Scientist: The target is a ubiquitin-like domain-containing protein from Eumetazoa: MSDRGVLTVRLVRSFEHRNFKPVVYKDVSLDQTVEEFVTFIKRDVSERAGLPPPFKKFDYDTLKIIHQPHGAKTNELVMSLEDDEQLILRNHCRLRTCGVANETELAFFRMEDYKRFKADPHTEW

The starting antibody Fv is: VH: QVQLVQSGAEVKKPGASVKVSCKAFGYTFTDYFMHWVRQAPGQGLEWVGWINPKKGATKYAQKFQGRVTMTRDTSISTAYMELSRLRSDDTAVYYCARLPDEMVFTDSSVWGQGTMVTVSS VL: DIQMTQSPSSVSASVGDRVTIACRASQDVFGLLNWYQQRPGKAPQLLIYADDELASGVPSRFSGSGSGTDFTLTINSLQPEDFATYYCQQDLGRHSTFGGGTKLEIK

A model of the two together, with the target as the first chain:
Amino acid sequence: MSDRGVLTVRLVRSFEHRNFKPVVYKDVSLDQTVEEFVTFIKRDVSERAGLPPPFKKFDYDTLKIIHQPHGAKTNELVMSLEDDEQLILRNHCRLRTCGVANETELAFFRMEDYKRFKADPHTEW
Amino acid sequence: QVQLVQSGAEVKKPGASVKVSCKAFGYTFTDYFMHWVRQAPGQGLEWVGWINPKKGATKYAQKFQGRVTMTRDTSISTAYMELSRLRSDDTAVYYCARLPDEMVFTDSSVWGQGTMVTVSS
Amino acid sequence: DIQMTQSPSSVSASVGDRVTIACRASQDVFGLLNWYQQRPGKAPQLLIYADDELASGVPSRFSGSGSGTDFTLTINSLQPEDFATYYCQQDLGRHSTFGGGTKLEIK
């Protein structure tokens, strides 16, 4: 299989309001590190046409696998609150080693916001 | 034309309640949160709260918690704000407004004309 | 709650002047800092959204700048209709807060 894939990154501004926007990246090296991919996403988002300005001005810091195509069935919620140990990507890990494959969907959010939401998971939207 | 039309001025005695209405025109009412903002005579703007017209969820400024209730009727595109146990310092113009917020990004605001609520003995 | 501090509380200026108004948040507002103009006897109107984006229909003499916690509204070449009260607002989802306002008066 190719060492490259198509990934969907869900930019999450808030969990309580389900305020997110998907961005699709084609031809992504799965052999790069999580830290390299985070840096790339942040640069792309800051310049991306069609993305509302508040999405460009948010300090996303954490990637988590939402959906693992071809190997997982994860379709009930926008983002699962479970399995953080396995699904949150670690900075020095390579995408492939962290479980990222072609057609994987990732959430990109602030960990502080995620922790707050997990402590009191209410949605307002 | 996008607009918000509010109910008319109210004069109330201390201890009473008031319910202000805000009817939306020219846009999909359930696609945007509705904010309520008040302004006492000669004073600045004070946020009261918001309502999600789709789900009915609300958030109130702590100052109004326990005294304010925001509701809506989606069949007539109308939001309501009820303030109870009125005091003289609740005398203000009350606005409904559609504002740029976390939930829905917009490049404009829409304000109702304001509803003067006067609380006096 | 996020507290919003505006300064100055009032300013006197002449038509044609350049005026700046400051707004400070007690914590990061993440691109949801708005500015409003309120003319006497009127409802407020949006001037700037998302820290520095010009709202629809607003003249280019208005501009916003800053990020994080420190923000500035600038009005270049004041016009007679610009004498009003200006408010910053943070709208970070869970709670919204307005600044105390800055009254811009004709000298």

All structures and binding outcomes here are computed predictions, not measurements.

Would ordering H:Ala57 to Asn give me a better binder? I number each chain sequentially, marking heavy with H: and light with L:, and leaving target residues unprefixed.

Colleague: Yes, a better binder is predicted. H:Ala57, in CDR-H2, only grazes Glu124, whereas Asn rests against it and hydrogen-bonds to its backbone. H:Lys55 also gains a hydrogen bond to Thr123, and H:Met103 meets Trp125, so the amide probably helps secure the target's C-terminal tail. This becomes the working design.

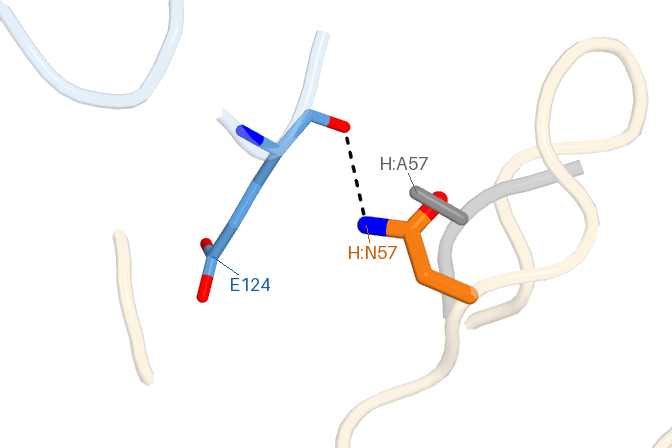
H:Ala57 to Asn beside Glu124, with the old side chain gray, the new one orange and the target blue. Throughout, dashed lines are the polar contacts of just the one model drawn; the text follows the consensus of the predictions, so the two can differ.

Scientist: How would you classify L:Gly31 to Glu: affinity-enhancing, affinity-reducing or neutral?

Colleague: Strongly affinity-reducing, by prediction. This CDR-L1 glycine brushes Pro54 and Lys57, and with Glu the binder cannot be placed reliably. Despite the nearby positive charge, the site may lack room for a side chain.

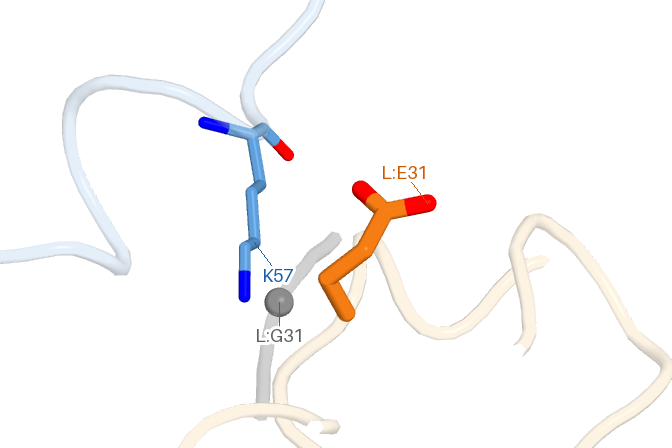
L:Gly31 to Glu near Lys57, overlaid on the earlier design's pose.

Scientist: Does combining H:Pro100 to Leu with H:Val104 to Leu hurt binding?

Colleague: Yes, predicted binding suffers badly. Neither original CDR-H3 residue touches the target consistently, and the variant has no dependable pose, so contacts don't explain it. Either replacement might distort the loop.

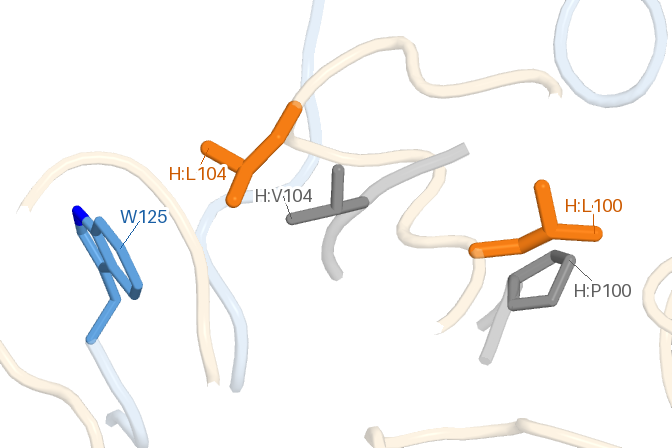
H:Pro100 to Leu and H:Val104 to Leu, shown with Trp125.

Scientist: Would H:Phe105 to Met give me a better binder than I have now?

Colleague: No, a much worse one is expected. The CDR-H3 ring lies against Arg13, Asn19, Pro54 and Phe55, while Met keeps only Pro54. The salt bridge from L:Arg94 to Glu16 also disappears. A flexible chain seems a poor substitute for that broad, flat surface.

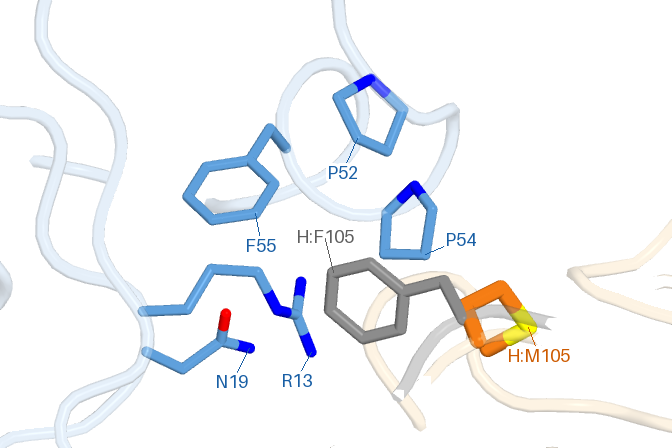
H:Phe105 to Met among Arg13, Asn19, Pro52, Pro54 and Phe55.

Scientist: Which class does L:Asp51 to Gly fall into?

Colleague: It is modelled as affinity-reducing. The CDR-L2 aspartate lightly touches Lys57, and Gly makes no lasting contact. Elsewhere, H:Glu102 loses its hydrogen bond to Asn19, and L:Arg94 its salt bridge. A negative charge near Lys57 may help even without close contact.

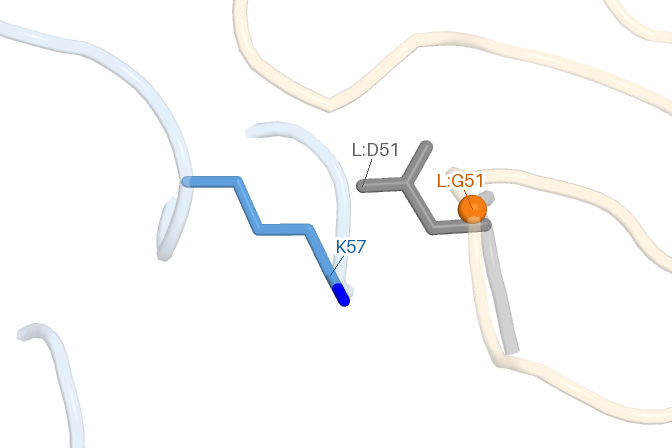
L:Asp51 to Gly beside Lys57.

Scientist: Does H:Phe33 to Tyr, together with L:Glu53 to Phe, hurt binding?

Colleague: Yes, the computed loss is large. In CDR-H1, Tyr keeps the contact with Trp125 and adds packing and a hydrogen bond with His17. In CDR-L2, Phe leans on Pro53 as Glu does. These contacts don't account for the drop, and neither replacement can be singled out.

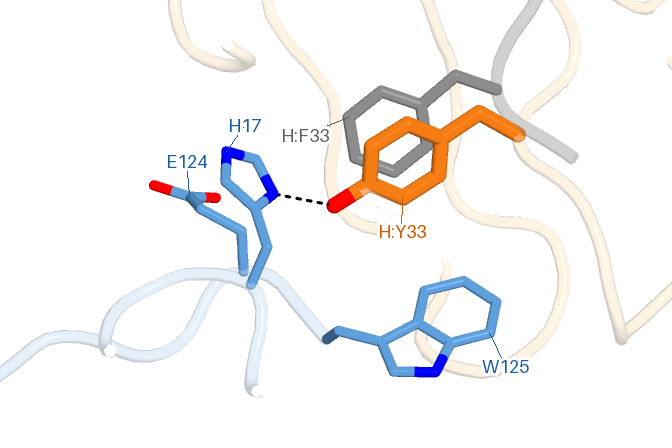
H:Phe33 to Tyr with His17, Glu124 and Trp125.

Scientist: Would ordering H:Lys55 to Ser plus H:Met103 to Asp get me a better binder?

Colleague: No, the prediction is a far worse binder. H:Lys55, in CDR-H2, hydrogen-bonds to Thr123 and lies against Trp125, while H:Met103, in CDR-H3, touches His17 and Trp125. The variant yields no trustworthy pose. Ser may be too short, or Asp costly to bury against those rings.

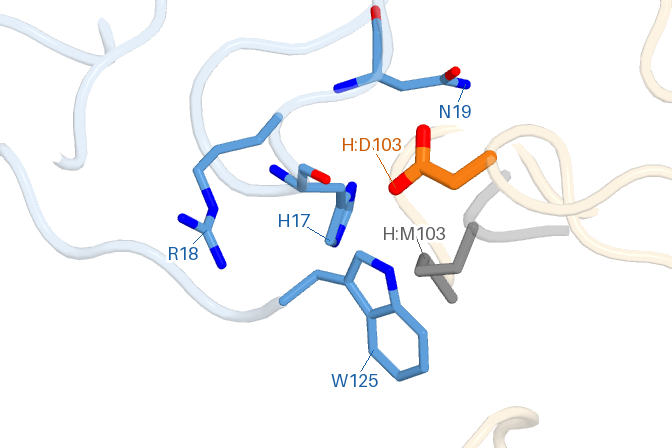
H:Met103 to Asp near His17, Arg18, Asn19 and Trp125, overlaid on the earlier design's pose.

Scientist: Is L:Asp51 to Tyr affinity-enhancing, affinity-reducing or neutral?

Colleague: Affinity-reducing, according to the prediction. Tyr makes fuller contact with Lys57 than Asp does, and L:Glu53 gains a salt bridge to that lysine, but H:Glu102 again loses its hydrogen bond to Asn19. Both Gly and Tyr fall short, suggesting that charge matters more than size here.

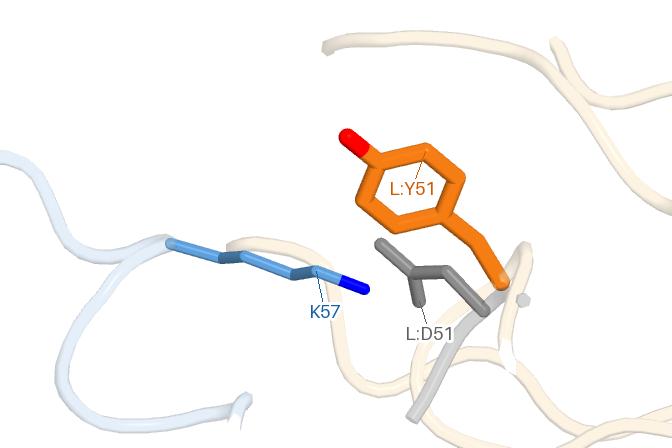
L:Asp51 to Tyr beside Lys57.

Scientist: Does L:Leu32 to Tyr hurt binding?

Colleague: Yes, it is expected to. Tyr preserves this CDR-L1 position's contacts with Arg13 and Pro54 and adds a hydrogen bond to Asn19. However, despite some gains elsewhere, H:Glu102 loses its own bond to Asn19, and H:Phe105 leaves Arg13. The larger side chain may compete with CDR-H3 for the same patch.

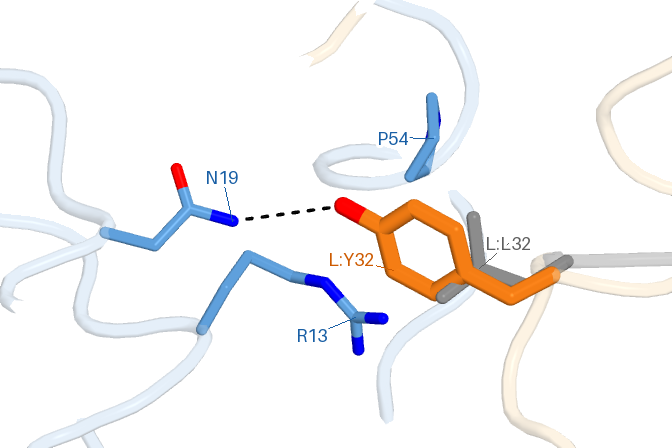
L:Leu32 to Tyr with Arg13, Asn19 and Pro54.

Scientist: Would I get a better binder with H:Asp31 to Ser?

Colleague: No, an equivalent one is predicted. Either residue merely skims Trp125 from CDR-H1, so the charge seems to contribute little. The working design still carries only H:Ala57 to Asn.

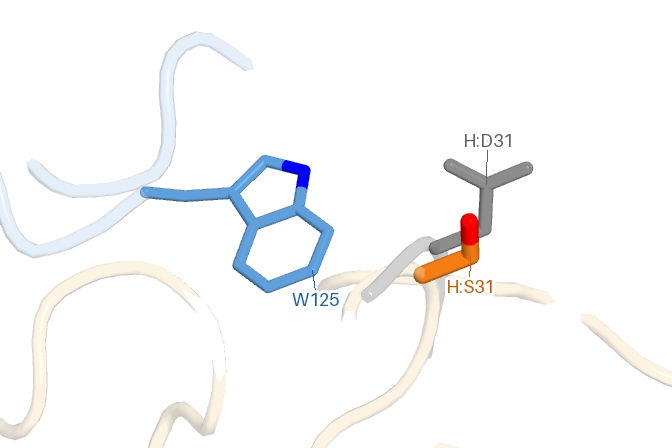
H:Asp31 to Ser near Trp125.

Scientist: Classify the design pairing H:Asp31 to Glu with L:Leu92 to Trp.

Colleague: Affinity-enhancing, as modelled. H:Glu31 stays at the fringe of Trp125. In CDR-L3, Leu hardly reaches Arg13, whereas Trp settles against Phe58 and Asp113, although L:Leu32 loses Arg13 and L:Arg94 its salt bridge. The large ring plausibly adds useful packing, but neither replacement is compared alone. Both enter the working design.

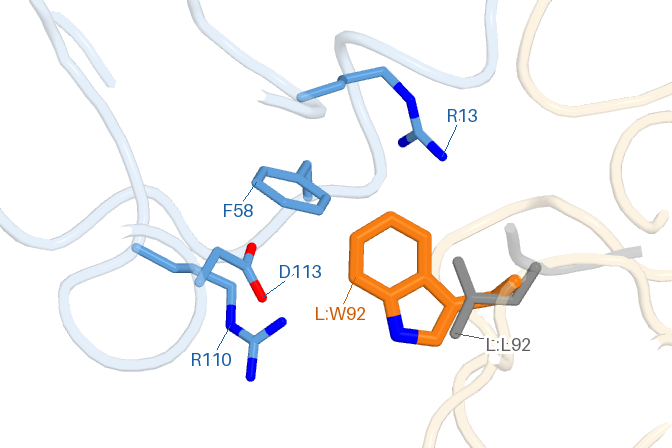
L:Leu92 to Trp with Arg13, Phe58, Arg110 and Asp113.

Scientist: Does H:Asp101 to Phe hurt binding?

Colleague: No, it is predicted to help. This CDR-H3 aspartate has no stable target partner, while Phe nestles against His17 and Trp125, whose rings probably suit an aromatic neighbor. H:Met103 also reaches Arg18 and Asn19, though H:Glu102 gives up some packing and a backbone hydrogen bond to Asn19. The working design takes on this replacement.

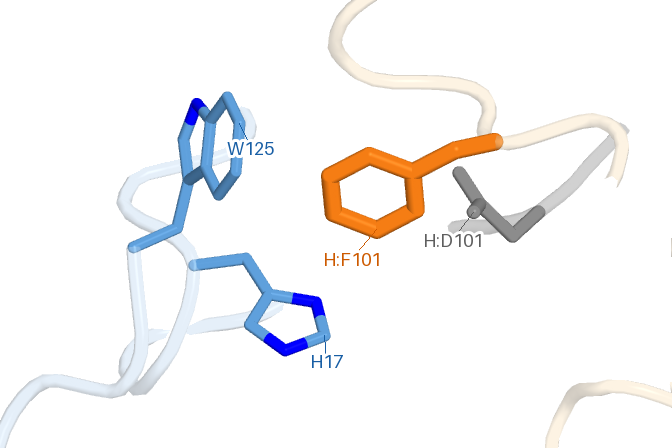
H:Asp101 to Phe with His17 and Trp125.

Scientist: Would ordering H:Glu31 to Asp with H:Phe101 to Asp improve on that?

Colleague: No, the computed result is a worse binder. H:Asp31 is as peripheral as Glu, but H:Asp101 abandons His17 and Trp125, and H:Met103 loses Arg18 and Asn19. H:Glu102 regains its backbone hydrogen bond, apparently without compensating. This fits the benefit of H:Phe101 alone, and the working design stays unchanged.

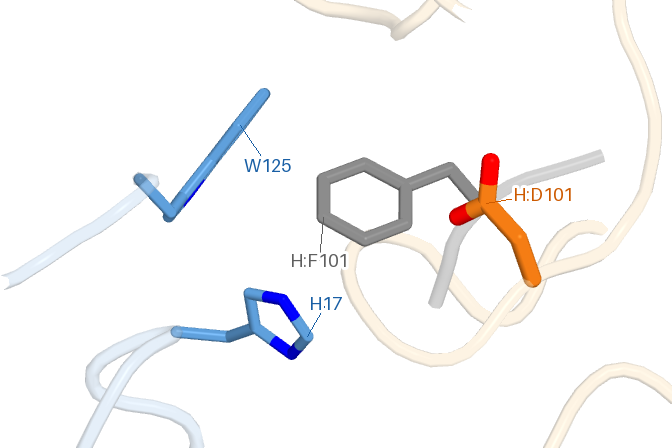
H:Phe101 to Asp with His17 and Trp125.

Scientist: How would you classify L:Gly31 to Val combined with L:Asp51 to Tyr?

Colleague: Strongly affinity-reducing, in the prediction. In the working design, L:Gly31 brushes Pro54 and Lys57, and L:Asp51 now forms a salt bridge with Lys57. The variant has no reliable placement. Crowding by Val and loss of the charge could each contribute.

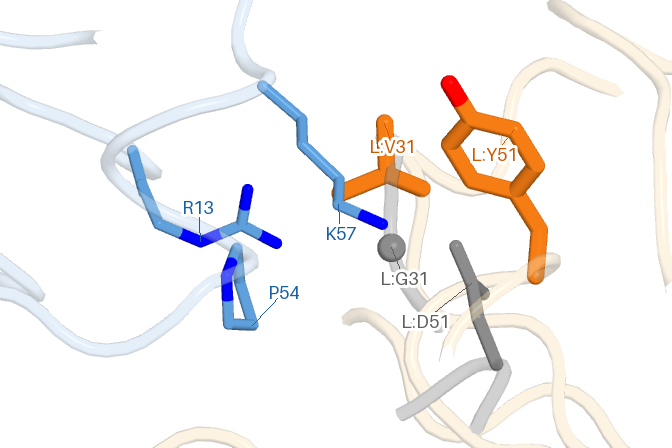
L:Gly31 to Val and L:Asp51 to Tyr, shown with Arg13, Pro54 and Lys57.

Scientist: Which design is best overall?

Colleague: The one carrying H:Asp31 to Glu, H:Ala57 to Asn, H:Asp101 to Phe and L:Leu92 to Trp. Its interface is modelled confidently, and it is predicted to bind far better than the start.

Its sequence is: VH: QVQLVQSGAEVKKPGASVKVSCKAFGYTFTEYFMHWVRQAPGQGLEWVGWINPKKGNTKYAQKFQGRVTMTRDTSISTAYMELSRLRSDDTAVYYCARLPFEMVFTDSSVWGQGTMVTVSS VL: DIQMTQSPSSVSASVGDRVTIACRASQDVFGLLNWYQQRPGKAPQLLIYADDELASGVPSRFSGSGSGTDFTLTINSLQPEDFATYYCQQDWGRHSTFGGGTKLEIK

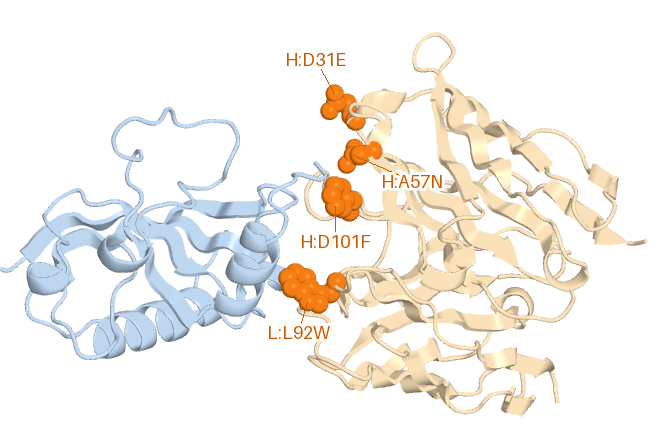
The final complex, with the target pale blue, the binder pale orange and side chains that differ from the start as orange spheres.

Scientist: What does this target want from a binder?

Colleague: The predictions favor aromatic and nonpolar side chains around His17 and Trp125, supplied by H:Phe33, H:Phe101 and H:Met103. Along the target's tail they favor hydrogen-bond donors: H:Asn52 and H:Asn57 at the Glu124 backbone, and H:Lys55 at Thr123. Opposite charges pair H:Lys59 with Glu124, H:Glu102 with Arg13, and L:Asp51 with Lys57. The rings of L:Phe30 and L:Trp92 cover Phe58, while L:Leu32 and L:Ala50 give Pro54 compact, nonpolar partners.

They also favor keeping L:Gly31 and H:Phe105, although the latter is not among the final design's main contacts. They argue against removing the charge at L:Asp51, enlarging L:Leu32 to Tyr, or putting Leu at both H:Pro100 and H:Val104. The same goes for pairing H:Ser55 with H:Asp103, or H:Tyr33 with L:Phe53. An added hydrogen bond does not guarantee better predicted binding, especially when an existing one is lost.